# Shaping an antibody Fv against a mycobacterial chagasin-domain protein

Our target is the proteinase inhibitor I42 chagasin domain-containing protein from Mycobacteriaceae.

Target sequence: MALSLTERDDGRRIDVRVGDTIELRLPENAPAGYRWGVDSLDERLLELTETYGDYPGATGSAGVACFQLRVRAPGESVLRLDYRRSWEGDAGVLTRFSVEIAASSE

Starting Fv, with VH and VL each numbered sequentially: VH: EVQLVQSGAEVKKPGSSVKVSCKASGYTFRLFDIHWVRQAPGQGLEWIGEIDPLKDKTNYNQKFKDRATLTVDKSTSTAYMELSSLRSEDTAVYYCARRIDHYQIPGTLGIWGQGTLVTVSS VL: DIQMTQSPSSVSASVGDRVTITCKASQGIDDGRAWYQQKPGKSPKLLIYAANNLESGVPSRFSDSGSGTDFTLTISSLQPEDFATYFCQQALKIPLTFGGGTKVEIK

Predicted complex (target, then binder):
Amino acid sequence: MALSLTERDDGRRIDVRVGDTIELRLPENAPAGYRWGVDSLDERLLELTETYGDYPGATGSAGVACFQLRVRAPGESVLRLDYRRSWEGDAGVLTRFSVEIAASSE
Amino acid sequence: EVQLVQSGAEVKKPGSSVKVSCKASGYTFRLFDIHWVRQAPGQGLEWIGEIDPLKDKTNYNQKFKDRATLTVDKSTSTAYMELSSLRSEDTAVYYCARRIDHYQIPGTLGIWGQGTLVTVSS
Amino acid sequence: DIQMTQSPSSVSASVGDRVTITCKASQGIDDGRAWYQQKPGKSPKLLIYAANNLESGVPSRFSDSGSGTDFTLTISSLQPEDFATYFCQQALKIPLTFGGGTKVEIK
């Protein structure tokens, strides 16, 4: 099954099954230097298959950062991404996206 | 309901240490940082630091870096703040706090403990 | 560190008055700001976050305006329950910093 997650899912538990795919879409202001980056991903449970930007407007417009994942194994883990300017490190994290992924077999 | 419930008031002598607890309930503890903020009587709010329960990573206000220790016990969903070498100016209400549930800037504190008064006197 | 300078330190006002509280950051913080209300003996309560987003249950008479380094909390028509101390906060960078507070008192 294909699941779609947005920033509105932050802080939630997401029930999935092995073989499911997840598309995570997060608002991103790339012209200001902010990027979403993976902070926590359990590679035993989840595979990050693709990352890309979806910027429908002119160059320099705000858009959406997209993360494609596949559920590989049953278990529970935290998927977390940080939104920061790359030159600011941990002190510059503007926000985070965190969900608990609960994967069952079948 | 999301709650942060703190340990009771303490009276301490100068030079001693205090350890304040903050028990979290109603949410997945490891998903959210815990912040510590203090307020001296009649004064404003001062951030002490934060702890990331997922990675056990701390960030401290430089003012407190040598005296404050933030820890978590994930099995009991409890955060702790220990402040050592206490002085009279450390007399304050100490709060634990967490960000609101929704997408937001991480340092915006929507959920607060009830506060713990620490009095440091001879 | 980003310093937050809040003024005035106190306001004496009547029910129905428009009250404004200003806050100035020592560097640009844009949407990385919040406002808190605190009543005596109580924990701070979040009113406004990320510039102009009202927390759930906060009346629409509260608003934030401004940009860059200069921000204003406005209470459009003061109510009896609004007598409290108010704090601004920058939430952009650690250490998190708060304004010195504004006590709104009954005239």

Every structure and binding effect here is a prediction, with no measurement behind it, and any of them may be mistaken.

## 1. VH Pro106

We begin with leucine in place of VH Pro106, and the result is expected to be a stronger binder. In CDR-H3, proline rests against target Leu94 and Thr95. Leucine keeps both, reaches target Val93 and Arg96, and forms a backbone-to-backbone hydrogen bond with Leu94. Remember that proline has no amide hydrogen to donate, so replacing it plausibly helps the loop pair with this target strand. This becomes our working design.

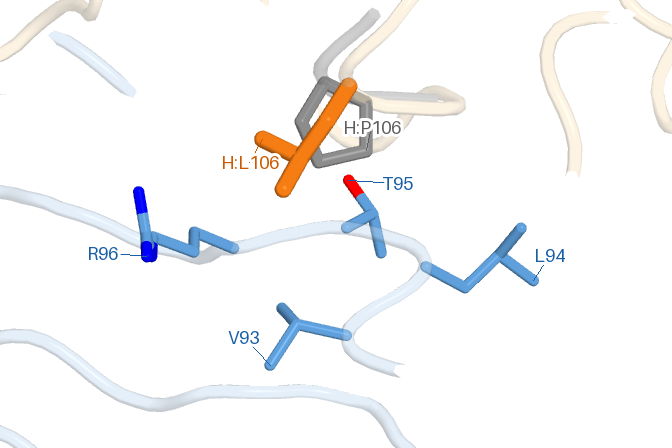
Leucine (orange) in place of VH Pro106 (gray), with target Val93, Leu94, Thr95 and Arg96 in blue. Throughout, dashed lines are the polar contacts of just the one model drawn; only those that persist from model to model count as bonds in the text.

## 2. VH Leu31, Asp33 and Tyr103

Now take three VH replacements together: phenylalanine in place of Leu31, lysine in place of Asp33 and isoleucine in place of Tyr103. We expect a far weaker binder, and the working design stays.

The leucine had touched target Gly11, Val78, Ser98 and Val99, the aspartate had paired with target Arg96, and the tyrosine had lain against target Glu7, Trp36 and Thr95. The variant cannot be placed reliably on the target, so we have no new contacts to read. Lysine facing arginine is a reasonable suspect, but we cannot divide the blame.

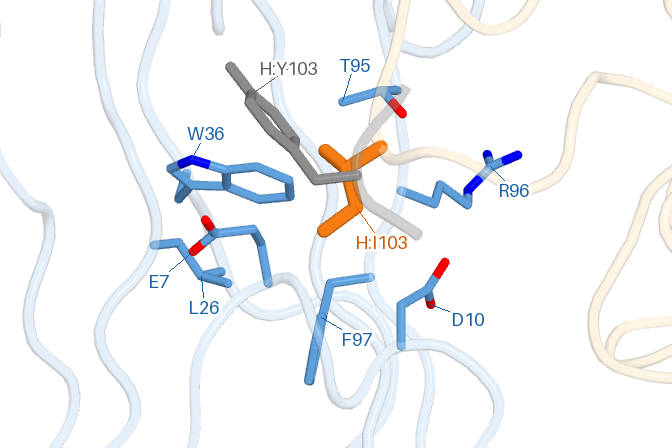
Isoleucine in place of VH Tyr103, with target residues including Glu7, Trp36 and Thr95.

## 3. VH Leu31

Serine in place of VH Leu31, on its own, is expected to give a much weaker binder, and we set it aside. Again, no dependable bound arrangement emerges. This CDR-H1 leucine covers the largely nonpolar patch around target Gly11, Val78 and Val99, and a small, polar serine probably cannot do that job.

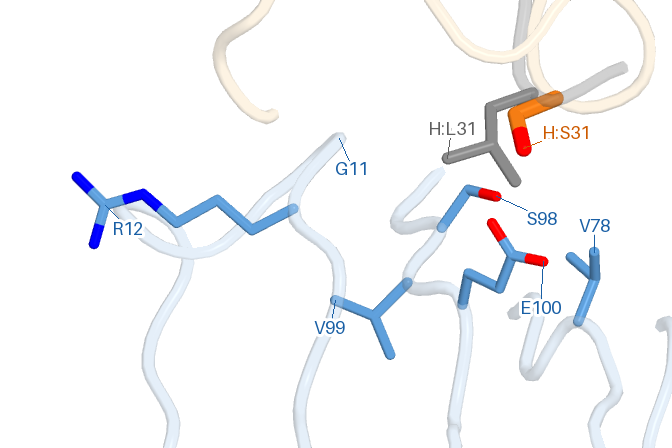
Serine in place of VH Leu31, with target Gly11, Val78, Ser98 and Val99.

## 4. VH Thr28

With isoleucine in place of VH Thr28, the design is expected to be a far stronger binder. Threonine, also in CDR-H1, only grazes target Glu100, whereas isoleucine settles against target Arg12, Arg13 and Glu100. Why would a hydrophobic residue suit three charged ones? Their charges sit at the ends of hydrocarbon stems, and those stems likely give isoleucine a surface to lie on. We carry it forward alongside VH Leu106.

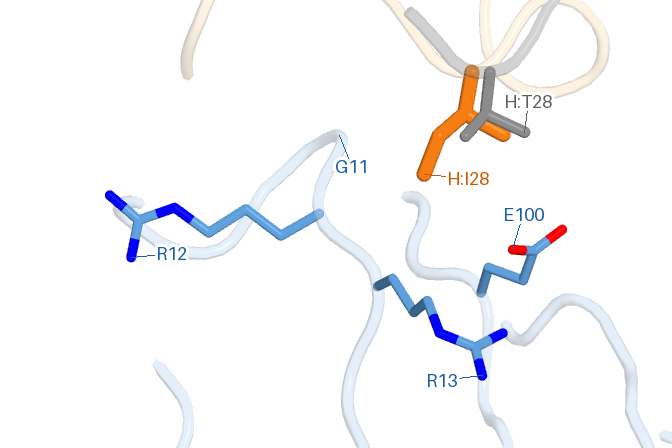
Isoleucine in place of VH Thr28, beside target Gly11, Arg12, Arg13 and Glu100.

## 5. VH His102

Next comes tryptophan in place of VH His102, which is expected to bind about as well as the working design. The CDR-H3 histidine just brushes target Asp10. Tryptophan leans on target Glu7 and Arg8, and neighbouring VH Tyr103 gains a backbone hydrogen bond to target Thr95. The contacts do not explain why these additions bring no predicted benefit. The working design is unchanged.

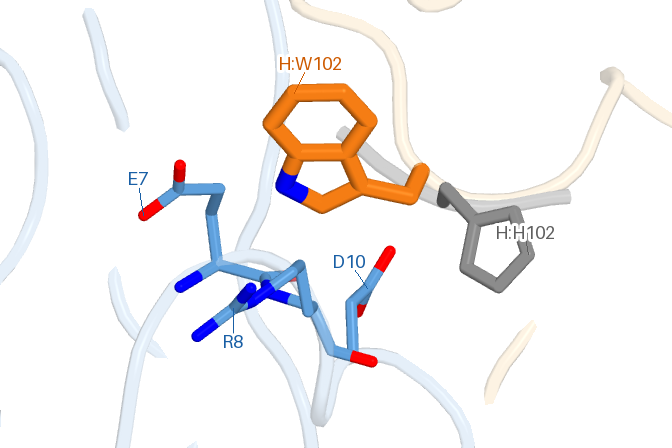
Tryptophan in place of VH His102, near target Glu7, Arg8 and Asp10.

## 6. VH Tyr103

One position along, asparagine in place of VH Tyr103 leaves expected binding much the same. Asparagine still meets target Glu7, gives up the ring's contacts with target Trp36 and Thr95, and adds a backbone hydrogen bond to target Asp10. Perhaps the trade is even, or perhaps the tyrosine contributes less than its size suggests. We do not adopt the replacement.

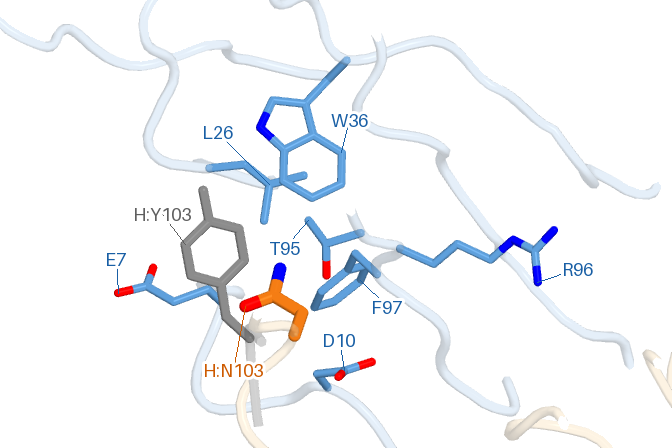
Asparagine in place of VH Tyr103, with target Glu7, Asp10, Trp36 and Thr95.

## 7. VH Leu54

In CDR-H2, glycine in place of VH Leu54 is expected to make a far weaker binder. Leucine lies across target Val78 and Arg80, while glycine makes no lasting contact. VH Lys55 now rests against that arginine, apparently without making up the difference. Lost nonpolar cover is the likely cost, and glycine may also loosen the loop. We keep the leucine.

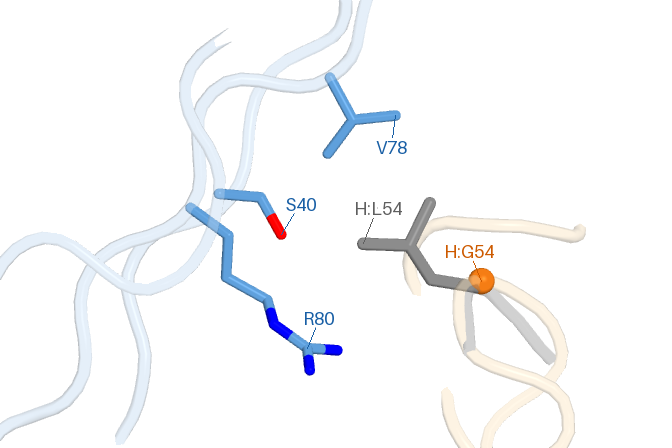
Glycine in place of VH Leu54, near target Ser40, Val78 and Arg80.

## 8. VH Tyr103

Put histidine in place of VH Tyr103, and we expect neither a stronger nor a weaker binder. Histidine holds none of tyrosine's contacts with target Glu7, Trp36 and Thr95, and finds no steady substitute. Together with step 6, this suggests that the tyrosine's packing brings little net benefit. The working design stays as it is.

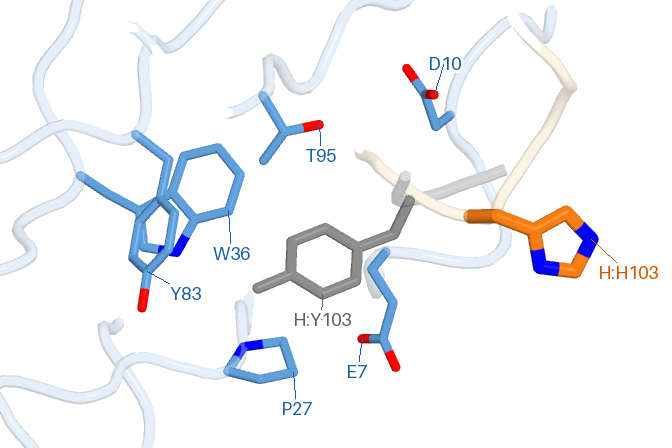
Histidine in place of VH Tyr103, with target Glu7, Pro27, Trp36 and Thr95.

## 9. VH His102 and Tyr103, VL Glu55

This step combines tryptophan in place of VH His102, proline in place of VH Tyr103 and glutamine in place of VL Glu55. The combination is expected to be a stronger binder, and all three enter the working design.

Where histidine only skimmed target Asp10, tryptophan now nestles among target Glu7, Asp10, Pro27, Trp36 and Thr95, taking over the surface the tyrosine had used. VH Gln104 also gains packing against target Thr95 and a hydrogen bond to the backbone of target Arg96. The proline has no stable contact with the target, and neither residue at VL position 55 has one.

Recall that the same tryptophan alone made no real difference in step 5. Proline may vacate the site and shape the loop so that the large ring can enter. That is an inference, because neither the proline nor the VL glutamine is tested alone.

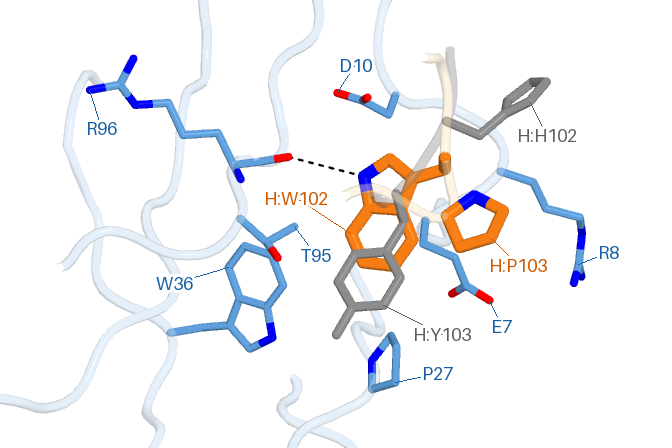
Tryptophan in place of VH His102 and proline in place of VH Tyr103, with target Glu7, Asp10, Pro27, Trp36 and Thr95.

## 10. VH Trp102

Glutamate in place of VH Trp102 is expected to yield a weaker binder. The ring's packing around target Pro27, Trp36 and Thr95 disappears, and glutamate finds no lasting partner. This supports a role for the tryptophan, although a negative charge near target Glu7 and Asp10 could carry its own penalty. Tryptophan stays.

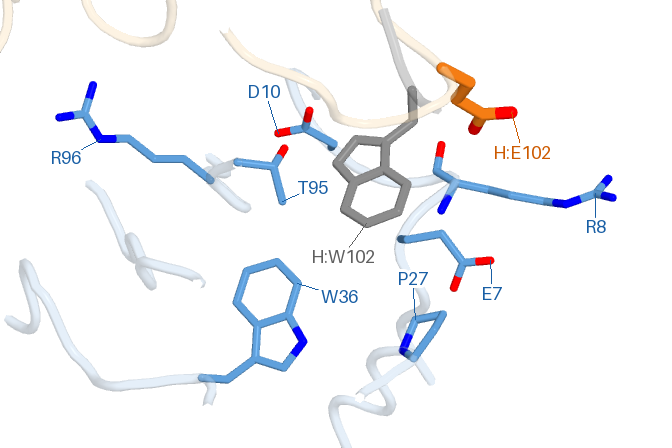
Glutamate in place of VH Trp102, with target Glu7, Asp10, Pro27, Trp36 and Thr95.

## 11. VH Ile28, Asp33 and Gln104

Here VH receives histidine in place of Ile28, alanine in place of Asp33 and lysine in place of Gln104. A far weaker binder is expected, so none is kept.

Histidine retains isoleucine's contacts with target Arg12, Arg13 and Glu100 and adds a hydrogen bond to that glutamate. VH Trp102 also gains a backbone hydrogen bond to target Asp10. But alanine loses the salt bridge to target Arg96, and lysine merely brushes target Leu94 and Thr95, without glutamine's hydrogen bonds. The losses along this strand seem the likelier cause, though the step isolates none of them.

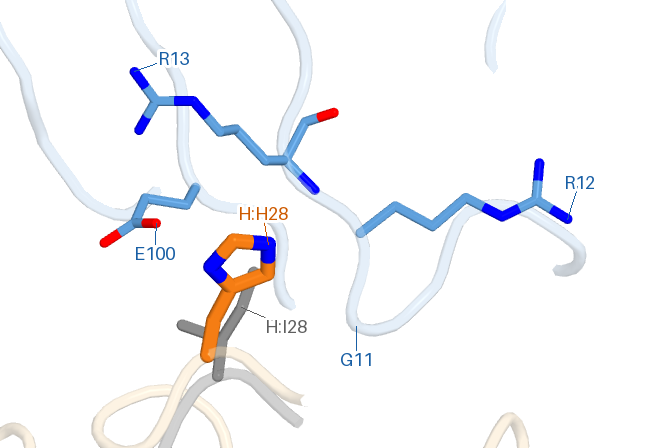
Histidine in place of VH Ile28, beside target Gly11, Arg12, Arg13 and Glu100.

## 12. VH Leu31

With aspartate in place of VH Leu31, we expect a much weaker binder. In the working design, leucine covers its nonpolar patch and makes a backbone hydrogen bond to target Ser98. Aspartate gives these up and brings a negative charge close to target Glu100, which probably repels it.

The disturbance spreads through CDR-H1: VH Ile28 loses target Arg12 and Arg13, and VH Phe32 loses target Gly11. Elsewhere, VL Lys93 gains a salt bridge with target Glu88, and VL Ile94 gains packing and a backbone hydrogen bond with target Ala91, but these do not appear to compensate. Leucine remains.

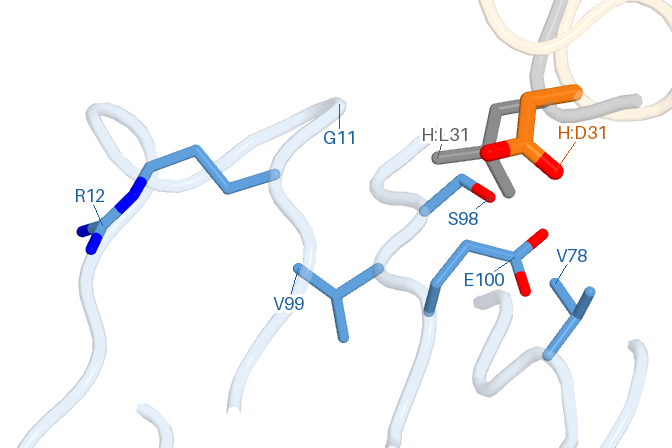
Aspartate in place of VH Leu31, with target Gly11, Val78, Ser98, Val99 and Glu100.

## 13. VH Phe32

Next door, asparagine in place of VH Phe32 is expected to produce a weaker binder, and we leave it behind. Phenylalanine rests on target Gly11, a contact asparagine does not maintain. Because glycine has no side chain, it leaves the backbone of this target loop accessible, and a flat ring plausibly fits well against it.

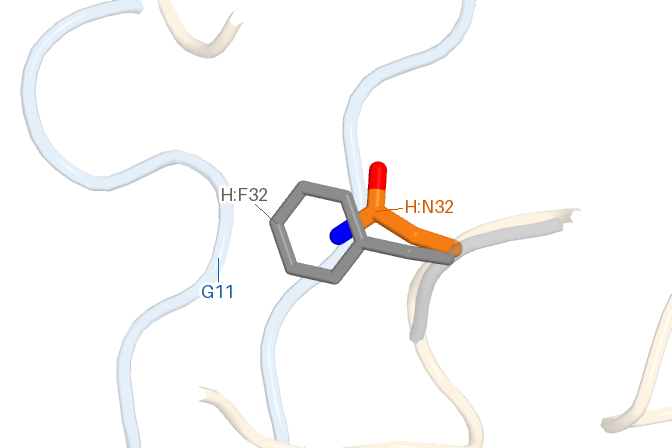
Asparagine in place of VH Phe32, with target Gly11.

## 14. VH Phe32

What about serine in place of VH Phe32? This too is expected to be a weaker binder. Serine loses the contact with target Gly11, presumably because it is too short. A salt bridge appears between VL Lys93 and target Glu88, but as in step 12, it does not rescue the variant. The working design holds.

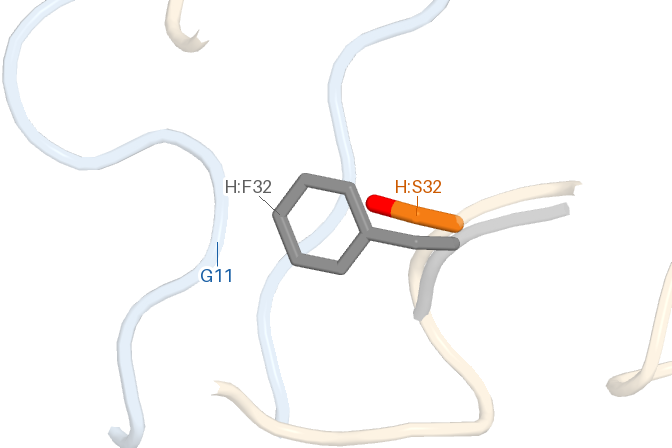
Serine in place of VH Phe32, with target Gly11.

## 15. VH Phe32

For leucine in place of VH Phe32, the expectation is again a weaker binder. Leucine does not stay in touch with target Gly11, and VH Leu31 loses its backbone hydrogen bond to target Ser98. So being hydrophobic seems insufficient here. All three replacements point to the reach and flat shape of phenylalanine, which we keep.

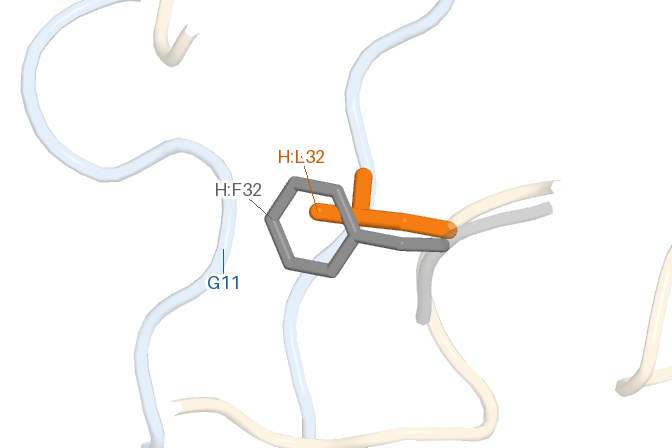
Leucine in place of VH Phe32, with target Gly11.

## 16. VH Leu31

Alanine in place of VH Leu31 gives what is expected to be a weaker binder, and it is not carried forward. Leucine's close packing and backbone hydrogen bond give way to glancing contacts with target Val78, Arg80 and Ser98. The predicted loss is milder than with serine or aspartate, which fits a site that prefers nonpolar chemistry but needs more than a methyl group to fill it.

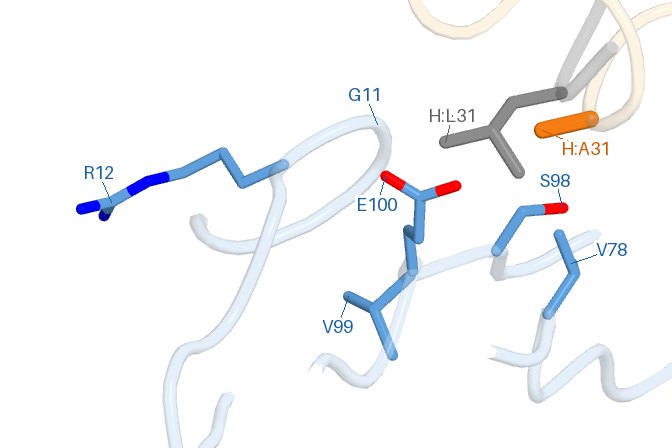
Alanine in place of VH Leu31, with target Gly11, Val78, Ser98 and Val99.

## 17. VH Leu31 and Asp33, VL Lys93

Now consider tryptophan in place of VH Leu31, tryptophan in place of VH Asp33 and leucine in place of VL Lys93. This variant is expected to be a far weaker binder, and the working design stands.

It gives up the leucine on the target's Val78 patch, the aspartate paired with target Arg96, and a lysine that only skims target Glu88 and Ala91. Its position on the target is too uncertain to describe new contacts. Two bulky rings may crowd CDR-H1, but we cannot separate the three effects.

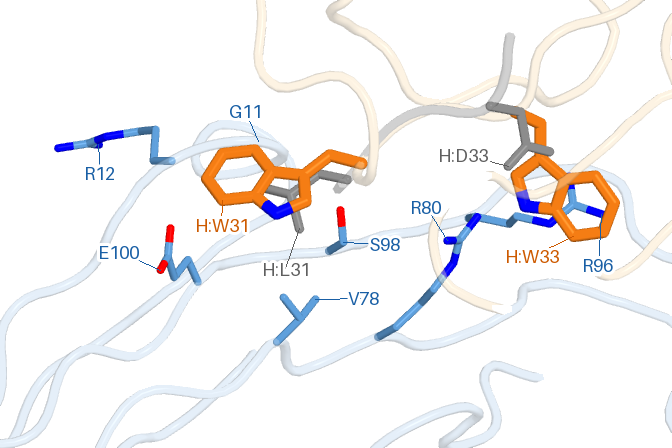
Tryptophans in place of VH Leu31 and Asp33, with target Gly11, Val78, Arg80, Arg96 and Ser98.

## What this target wants from a binder

The best design overall is the one from step 9, which is expected to be a far stronger binder than the start. It carries VH Ile28, Trp102, Pro103 and Leu106, together with VL Gln55.

Final sequence: VH: EVQLVQSGAEVKKPGSSVKVSCKASGYIFRLFDIHWVRQAPGQGLEWIGEIDPLKDKTNYNQKFKDRATLTVDKSTSTAYMELSSLRSEDTAVYYCARRIDWPQILGTLGIWGQGTLVTVSS VL: DIQMTQSPSSVSASVGDRVTITCKASQGIDDGRAWYQQKPGKSPKLLIYAANNLQSGVPSRFSDSGSGTDFTLTISSLQPEDFATYFCQQALKIPLTFGGGTKVEIK

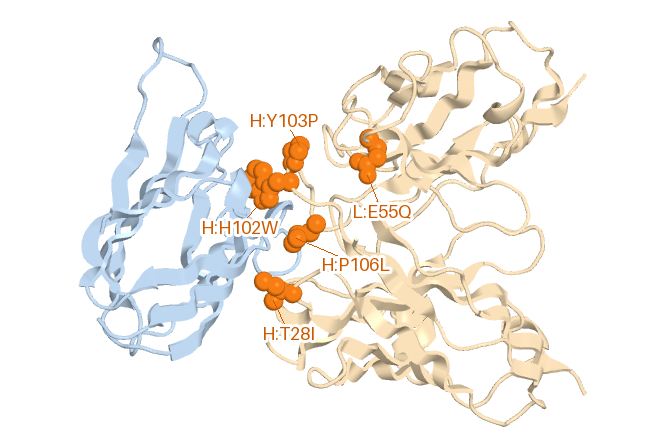
The whole final complex, with the target in pale blue, the binder in pale orange and the side chains that differ from the start as orange spheres.

The interface is confidently modelled, and VH carries it. In CDR-H1, the predictions favor isoleucine at 28 against the stems of target Arg12, Arg13 and Glu100, a leucine-sized nonpolar group at 31 over target Val78 and Val99, and an aromatic ring at 32 on target Gly11. In CDR-H2, they favor keeping leucine at 54 across target Val78 and Arg80.

In CDR-H3, they favor Gln104, Ile105 and Leu106 lying along the target strand from Leu94 to Arg96, with backbone hydrogen bonds supporting the packing. Tryptophan at VH 102 is favored in the combination that lets it reach target Pro27 and Trp36, while VH 103 tolerates several side chains.

Around this packing, the modelled salt bridges join VH Arg30 to target Glu100, VH Asp33 to target Arg96, VH Asp52 to target Arg80, VH Lys55 to target Asp39, VH Lys57 to target Asp90 and VH Arg99 to target Asp10. None is tested alone, though every combination that removes VH Asp33 is expected to bind far more weakly.

The predictions argue against small or polar residues at VH 31, losing the ring at VH 32, stripping the side chain from VH 54, and placing an acid at VH 31 or 102, near the target's own acids. They favor side chains whose size and shape fit these particular patches, since extra contacts alone do not reliably improve predicted binding.